An aspartate on a helix marks this site, offering a negative charge right beside a stretch of hydrophobic side chains. It belongs to a DUF493 domain-containing protein from unclassified Bacteroidota, possibly shown here as a single domain. The binder is a nanobody.

Target: MESKSLDYNNLLFHLVKDFSWPNEYMFKFIVPFDVSSLNELKALFHSKAKVSHRESKNGKYISLTALQIMENPDEVIEIYLKAEKIKDIIAL

Starting nanobody: QVQLVESGGGLVQAEGSLRLSCLVSGDASNVLILGWYRQAPGKQREFVARIFLPGGIEYADSVRGRFTISKDNSKKTLYLQMGSLQPEDTAVYYCRLLSGTVYWGQGTQVTVSS

Folding the sequences together gives this model.
């Protein structure tokens, strides 16, 4: 599986084997600096998620961190797959 | 392109059993997760059981011990063996496949009478 930096099969294997669930999972993403991309990204998370973001020094990108209680590995993969549809997104 | 077709639903008495099947057709080479969900009238669709293709099986608490999920790779079929059925298990049951995107089947009705 090829995506912008994610091997979903390997990620899913580790989510199942190395984590316990429910889990407060940390997502980190980089998107281009524009309101539309940031809003699309924020919309992936529950209103109770702990979301923060900061601009890059050159003003071209936004780094977003989200901490959200995830019930299982399936939910984590779904967030990554939805995020992947955002233009020029990078998952860390 | 993936297509999912459920079968095996029907009317059954309380404490009875049914086996649901989900035939997977099309390009399933990148499958990550296979599962069953259900939706009772007036309720949101809810998780029932899933298989993580790298390994692992999960069940909803309400069905643990009564339902068994399995697959047969040679037949490209996902199964849900349902035992000790109760009226609250009445729902449309959906097969779900997660790969690069999510695919759903059309659903099969299970009705459990008292």
């Amino acid at each position: 599986m090829e995506s912008k930096s994610l091997d979903y099969n390997n990620l899913l294997f580790h989510l199942v084997k190395d984590f316990s669930w429910p889990n407060e999972y940390m997502f980190k993403f980089i998107v281009p600096f524009d309101v539309s991309s940031l809003n699309e990204l924020k919309a992936l998370f529950h209103s109770k998620a702990k979301v923060s973001h900061r601009e890059s020094k050159n003003g071209k990108y936004i780094s977003l961190t989200a901490l959200q209680i995830m019930e299982n590995p399936d939910e984590v993969i779904e967030i990554y797959l939805k995020a992947e549809k955002i233009k020029d997104i990078i998952a860390l | 392109q993936v297509q999912l077709v459920e079968s095996g639903g029907g009317l059954v008495q309380a404490e009875g059993s049914l086996r649901l099947s989900c035939l997977v057709s099309g390009d399933a080479s990148n499958v990550l997760i296979l599962g069953w969900y259900r939706q009772a009238p007036g309720k949101q669709r809810e998780f029932v059981a899933r298989i993580f293709l790298p390994g692992g099986i999960e069940y909803a608490d309400s069905v643990r011990g009564r339902f068994t999920i399995s697959k047969d790779n040679s037949k490209k079929t996902l199964y849900l063996q349902m035992g000790s059925l109760q009226p609250e298990d009445t729902a449309v049951y959906y097969c779900r496949l997660l790969s690069g995107t999510v695919y759903w089947g059309q659903g099969t009705q299970v009705t459990v009478s008292s």

Numbering is sequential along each chain, with no antibody scheme. Every structure and outcome here is a model's prediction, and nothing is measured in a lab.

The aspartate is target D74. At the start, binder R50 forms a salt bridge with it, and binder R96 bridges to both it and target E78. Binder L32, I33, F52 and P54 cover a patch including target Y8, N9, L12, F13, V16 and P73, while binder L98 lies against target I77 and L81. All replacements are in the nanobody, each made on the best design so far.

## Design 1: positions 32, 52, 96 and 100

The replacements are L to I at position 32, F to Y at 52, R to F at 96 and G to D at 100. L32 contacts target Y8 and N9, F52 covers target L12, V16 and P73, R96 bridges to target D74 and E78, and G100 grazes target L81.

By the model, this design is far less likely to bind, and it has no reliable placement. Losing the arginine's salt bridges is a plausible cause, though no replacement is isolated.

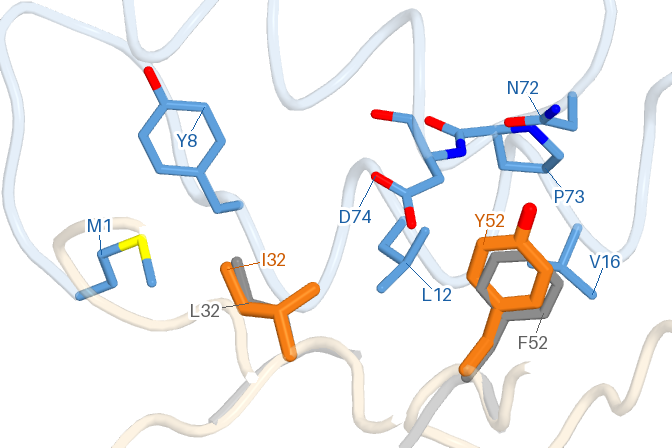
F to Y at 52 and L to I at 32, overlaid on the earlier pose near target Y8, L12 and D74, with old side chains gray, new ones orange and target residues blue. Throughout, dashed lines are the polar contacts of just the one model drawn; some don't hold up in repeat predictions, and the text doesn't count them.

## Design 2: position 50

R to P at position 50 replaces an arginine that both leans on target D74 and pairs with its charge.

The predicted chance of binding drops steeply, and the model cannot settle on a complex. Proline offers no charge and may also distort the backbone.

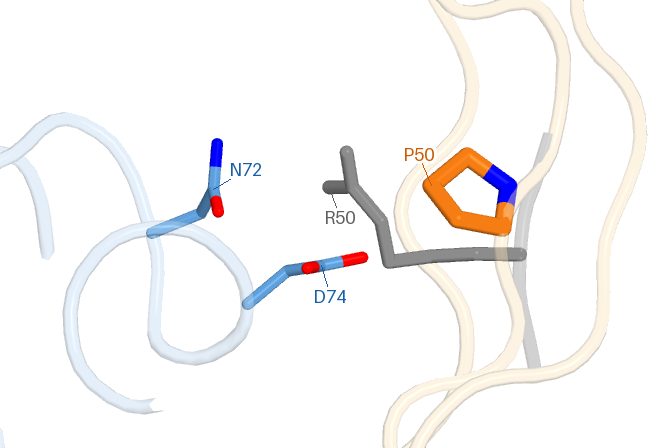
R to P at 50, overlaid on the earlier pose near target N72 and D74.

## Design 3: positions 52 and 98 to 100

This design combines F to L at position 52, L to Y at 98, S to G at 99 and G to D at 100. F52 covers target L12, V16 and P73, L98 meets target I77 and L81, and the other two skim L81.

Binding becomes much less likely in the model, with no trustworthy pose. Two hydrophobic contacts change together, and either could be responsible.

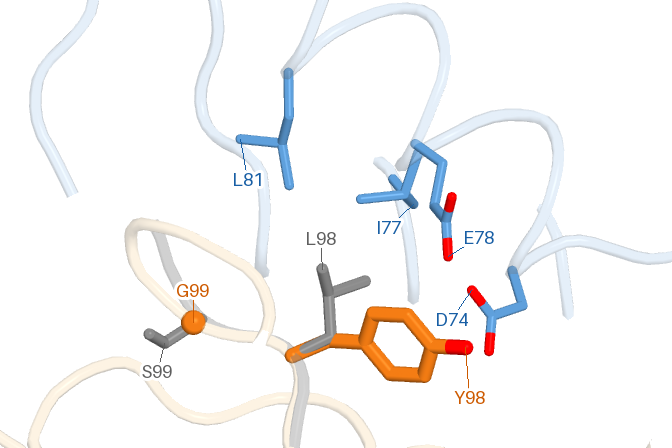
L to Y at 98 and S to G at 99, overlaid on the earlier pose near target I77 and L81.

## Design 4: position 100

G to S at position 100 adds a small side chain where CDR3 only brushes target L81.

The model finds this design far more likely to bind, and it becomes the best design so far. Serine touches L81 just as lightly, so contacts do not explain the gain. It may steady the loop, being less flexible than glycine.

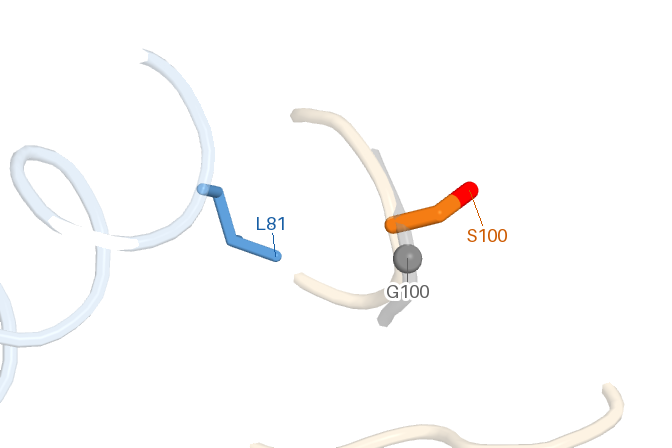
G to S at 100, beside target L81.

## Design 5: position 54

P to V at position 54 exchanges a CDR2 proline that rests on target N9, L12 and F13.

This design is far less likely to bind, by the model, and its position on the target is uncertain. Valine is also hydrophobic, so the loop in this design may depend on proline's rigidity.

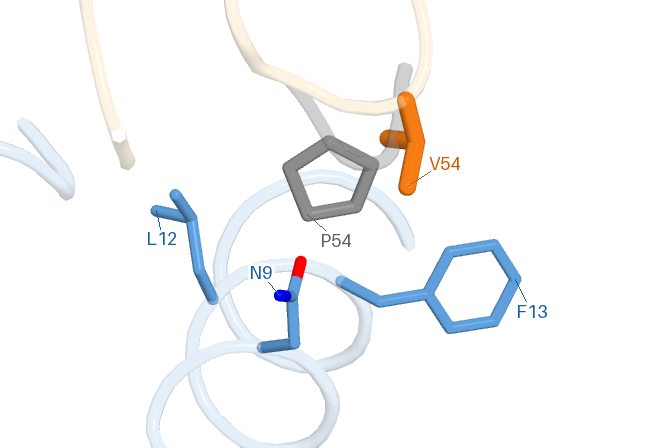
P to V at 54, overlaid on the earlier pose near target N9, L12 and F13.

## Design 6: position 55

G to D at position 55 puts an acid where the loop passes lightly over target V16.

The modelled likelihood of binding falls sharply, leaving no dependable pose. The turn may need glycine's backbone freedom, or a charge may fit poorly near this hydrophobic patch.

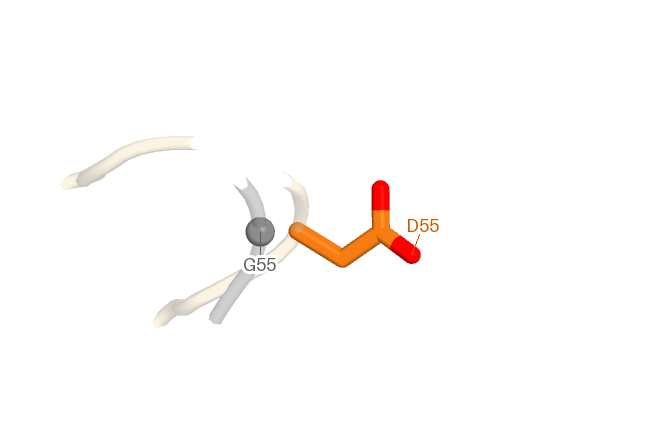
G to D at 55, overlaid on the earlier pose, with no target residue close enough to draw.

## Design 7: positions 33, 52, 98 and 99

Here the replacements are I to V at position 33, F to Y at 52, L to Y at 98 and S to R at 99. I33 contacts target L12 and D74, F52 covers target L12, V16 and P73, L98 meets target I77, E78 and L81, and S99 grazes L81.

The model rates binding far less likely and offers no convincing arrangement. Tyrosine at 98, shared with design 3, may be too bulky, but it is never tested alone.

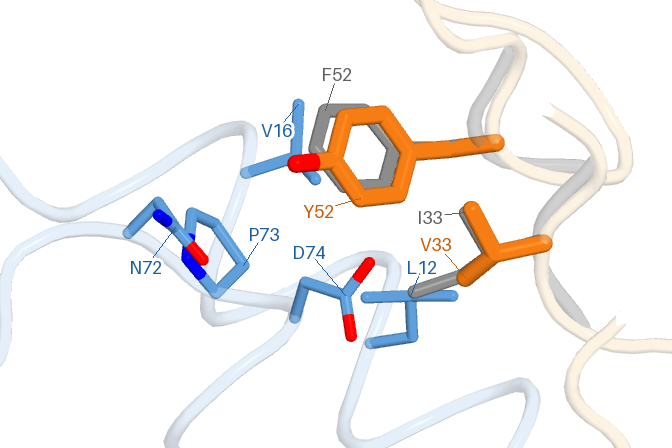
F to Y at 52 and I to V at 33, overlaid on the earlier pose near target L12, V16 and D74.

## Design 8: position 102

V to I at position 102 lengthens a side chain that just reaches target E78.

The design is about as likely to bind as before, by the model, so valine stays. Isoleucine sits more fully against E78, but extra hydrocarbon probably gains little beside an acid.

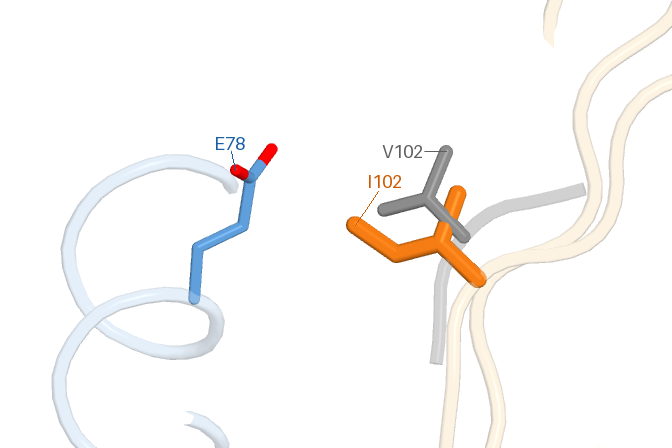
V to I at 102, beside target E78.

## Design 9: position 52

F to L at position 52 removes the ring lying across target L12, V16 and P73.

Predicted binding becomes far less likely, and no pose is credible. Leucine probably cannot span the patch as a flat ring does. This replacement could by itself account for design 3.

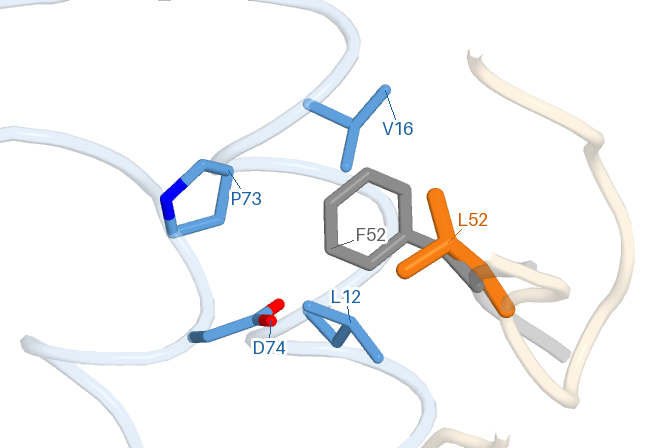
F to L at 52, overlaid on the earlier pose near target L12, V16 and P73.

## Design 10: position 52

F to Y at position 52 adds a hydroxyl to that same ring over target L12, V16 and P73.

By the model, this design is more likely to bind, and tyrosine is carried forward. It keeps those contacts and also reaches target D74, which suggests that a polar tip suits the edge of the patch. The losses in designs 1 and 7 therefore probably involve their other replacements.

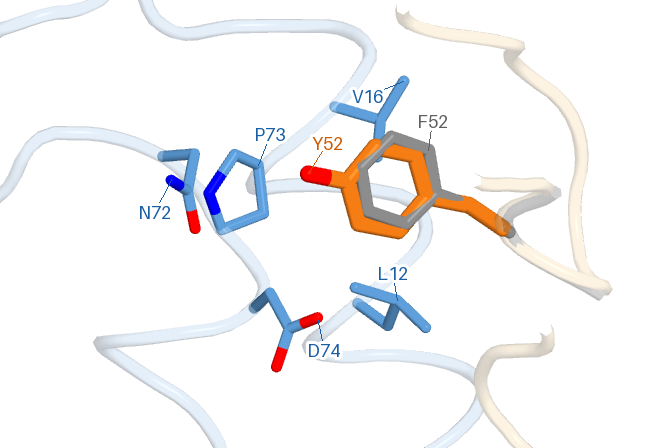
F to Y at 52, among target L12, V16, P73 and D74.

## Design 11: position 54

P to V at position 54 returns, now with binder Y52 nearby. The proline here contacts target L12 and F13.

The predicted chance of binding is essentially unchanged, and proline stays. Valine meets target N9, L12 and F13, and binder L32 gains contact with L12. Design 5 differs only in having F52, so tyrosine may secure the loop enough to make proline dispensable.

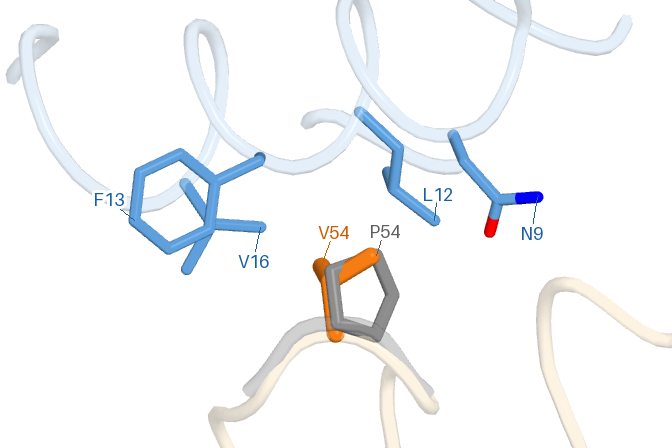
P to V at 54, near target N9, L12, F13 and V16.

## Design 12: positions 53, 56, 98 and 101

The replacements are L to S at position 53, G to K at 56, L to V at 98 and T to D at 101. L53 and T101 have no consistent target contact, G56 grazes target V16, and L98 lies against target I77 and L81.

This combination is more likely to bind, by the model, and becomes the best design so far. Binder D101 forms a salt bridge with target K85, K56 rests on V16, S53 brushes target N9 and L12, and V98 keeps only light contacts. Binder Y52 gains a hydrogen bond to the backbone of target D74, P54 reaches V16, and L32 takes over target L12 from I33. The new charge pair may help, but the credit belongs to the set.

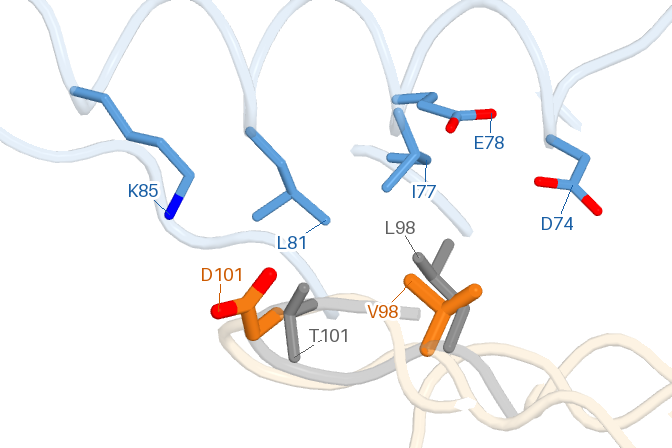
L to V at 98 and T to D at 101, near target I77, L81 and K85.

## Design 13: positions 32, 96, 101 and 102

This design makes L to F at position 32, R to Y at 96, D to S at 101 and V to I at 102. L32 contacts target Y8, N9 and L12, R96 bridges to target D74 and E78, D101 pairs with target K85, and V102 skims target E78 and L81.

The model judges it much less likely to bind and cannot place it reliably. Removing both CDR3 salt-bridge partners is a likely cause, though phenylalanine could also crowd position 32.

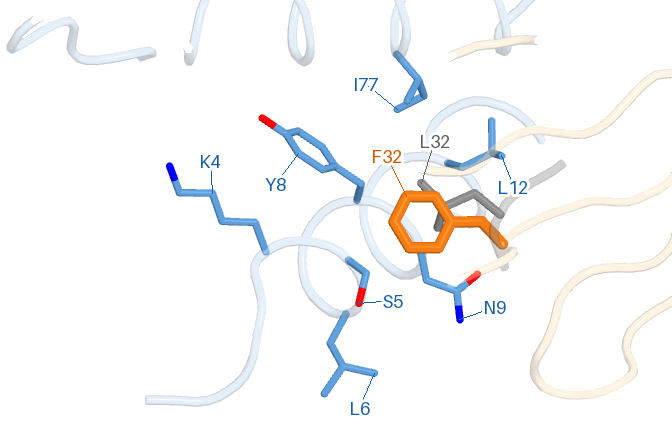
L to F at 32, near target Y8, N9 and L12.

## Design 14: positions 30, 50, 52 and 96

The replacements are N to H at position 30, R to H at 50, Y to I at 52 and R to N at 96. N30 grazes target N9. The other three all engage target D74, with Y52 also covering target L12, V16 and P73, and R96 bridging to target E78.

Binding is far less likely by the model, and the pose is unresolved. Both arginines and the ring go at once, probably leaving too little to hold D74.

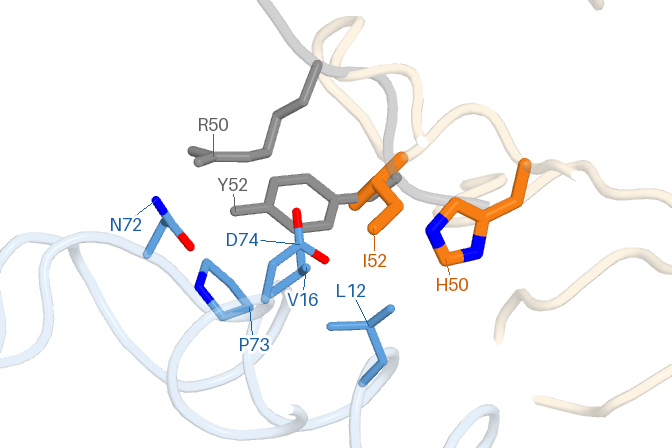
Y to I at 52 and R to H at 50, near target V16, P73 and D74.

## Design 15: positions 53, 56, 99 and 100

Here the design has S to T at position 53, K to H at 56, S to Q at 99 and S to Y at 100. S53 brushes target N9 and L12, K56 rests on target V16, and S99 and S100 graze target L81.

The model finds it less likely to bind. The contacts persist, with binder Y100 also skimming target S5, so they do not explain the decline. Larger side chains may suit these loops less well.

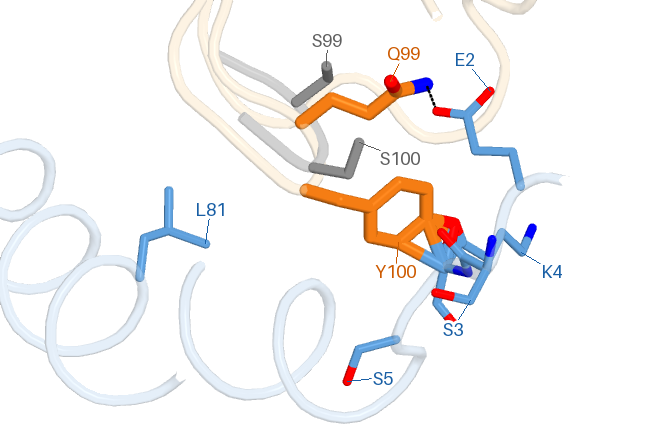
S to Y at 100 and S to Q at 99, near target S5 and L81.

## Design 16: position 50

R to E at position 50 reverses the charge of a residue paired with target D74.

The predicted likelihood of binding plunges, and no pose holds up. Glutamate probably repels D74. Together with design 2, this points to a need for the salt bridge.

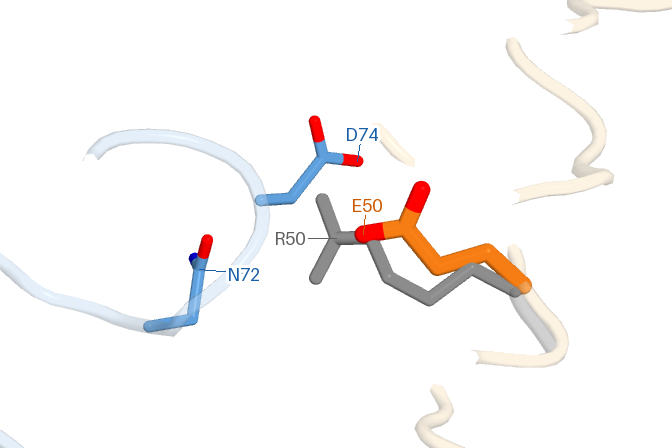
R to E at 50, overlaid on the earlier pose near target N72 and D74.

## What this target wants

Design 12 is the best overall, with a confidently predicted interface, and by the model it is far more likely to bind than the start. It carries binder Y52, S53, K56, V98, S100 and D101.

Final nanobody: QVQLVESGGGLVQAEGSLRLSCLVSGDASNVLILGWYRQAPGKQREFVARIYSPGKIEYADSVRGRFTISKDNSKKTLYLQMGSLQPEDTAVYYCRLVSSDVYWGQGTQVTVSS

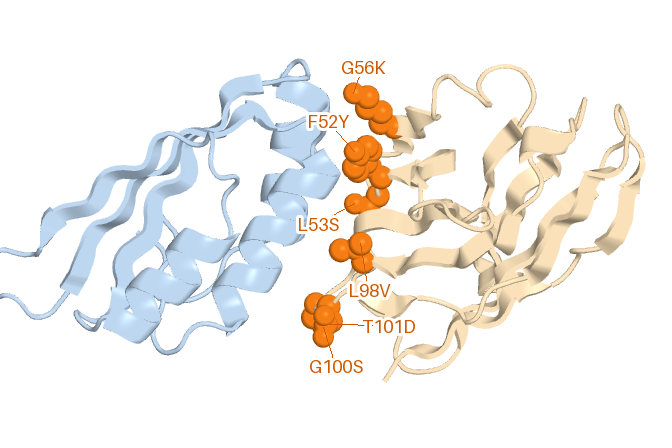
The final complex, with the target pale blue, the binder pale orange and side chains that differ from the start as orange spheres.

The predictions favor a binder that surrounds target D74, with arginines at positions 50 and 96 and an aromatic ring at 52, preferably tyrosine. The evidence for R96 is weaker, since it is only replaced in combinations. Binder L32 and P54 cover the patch around target L12, and I33 adds contact with D74. Valine can stand in at 54 when Y52 is present.

At the margins, the predictions favor glycine at 55 and serine at 100. Binder K56 against target V16 and D101 against target K85 are supported only as part of a set. Avoid an acid at 50 or 55, proline at 50 and an aliphatic side chain at 52, and treat added bulk at 98 to 100 with caution.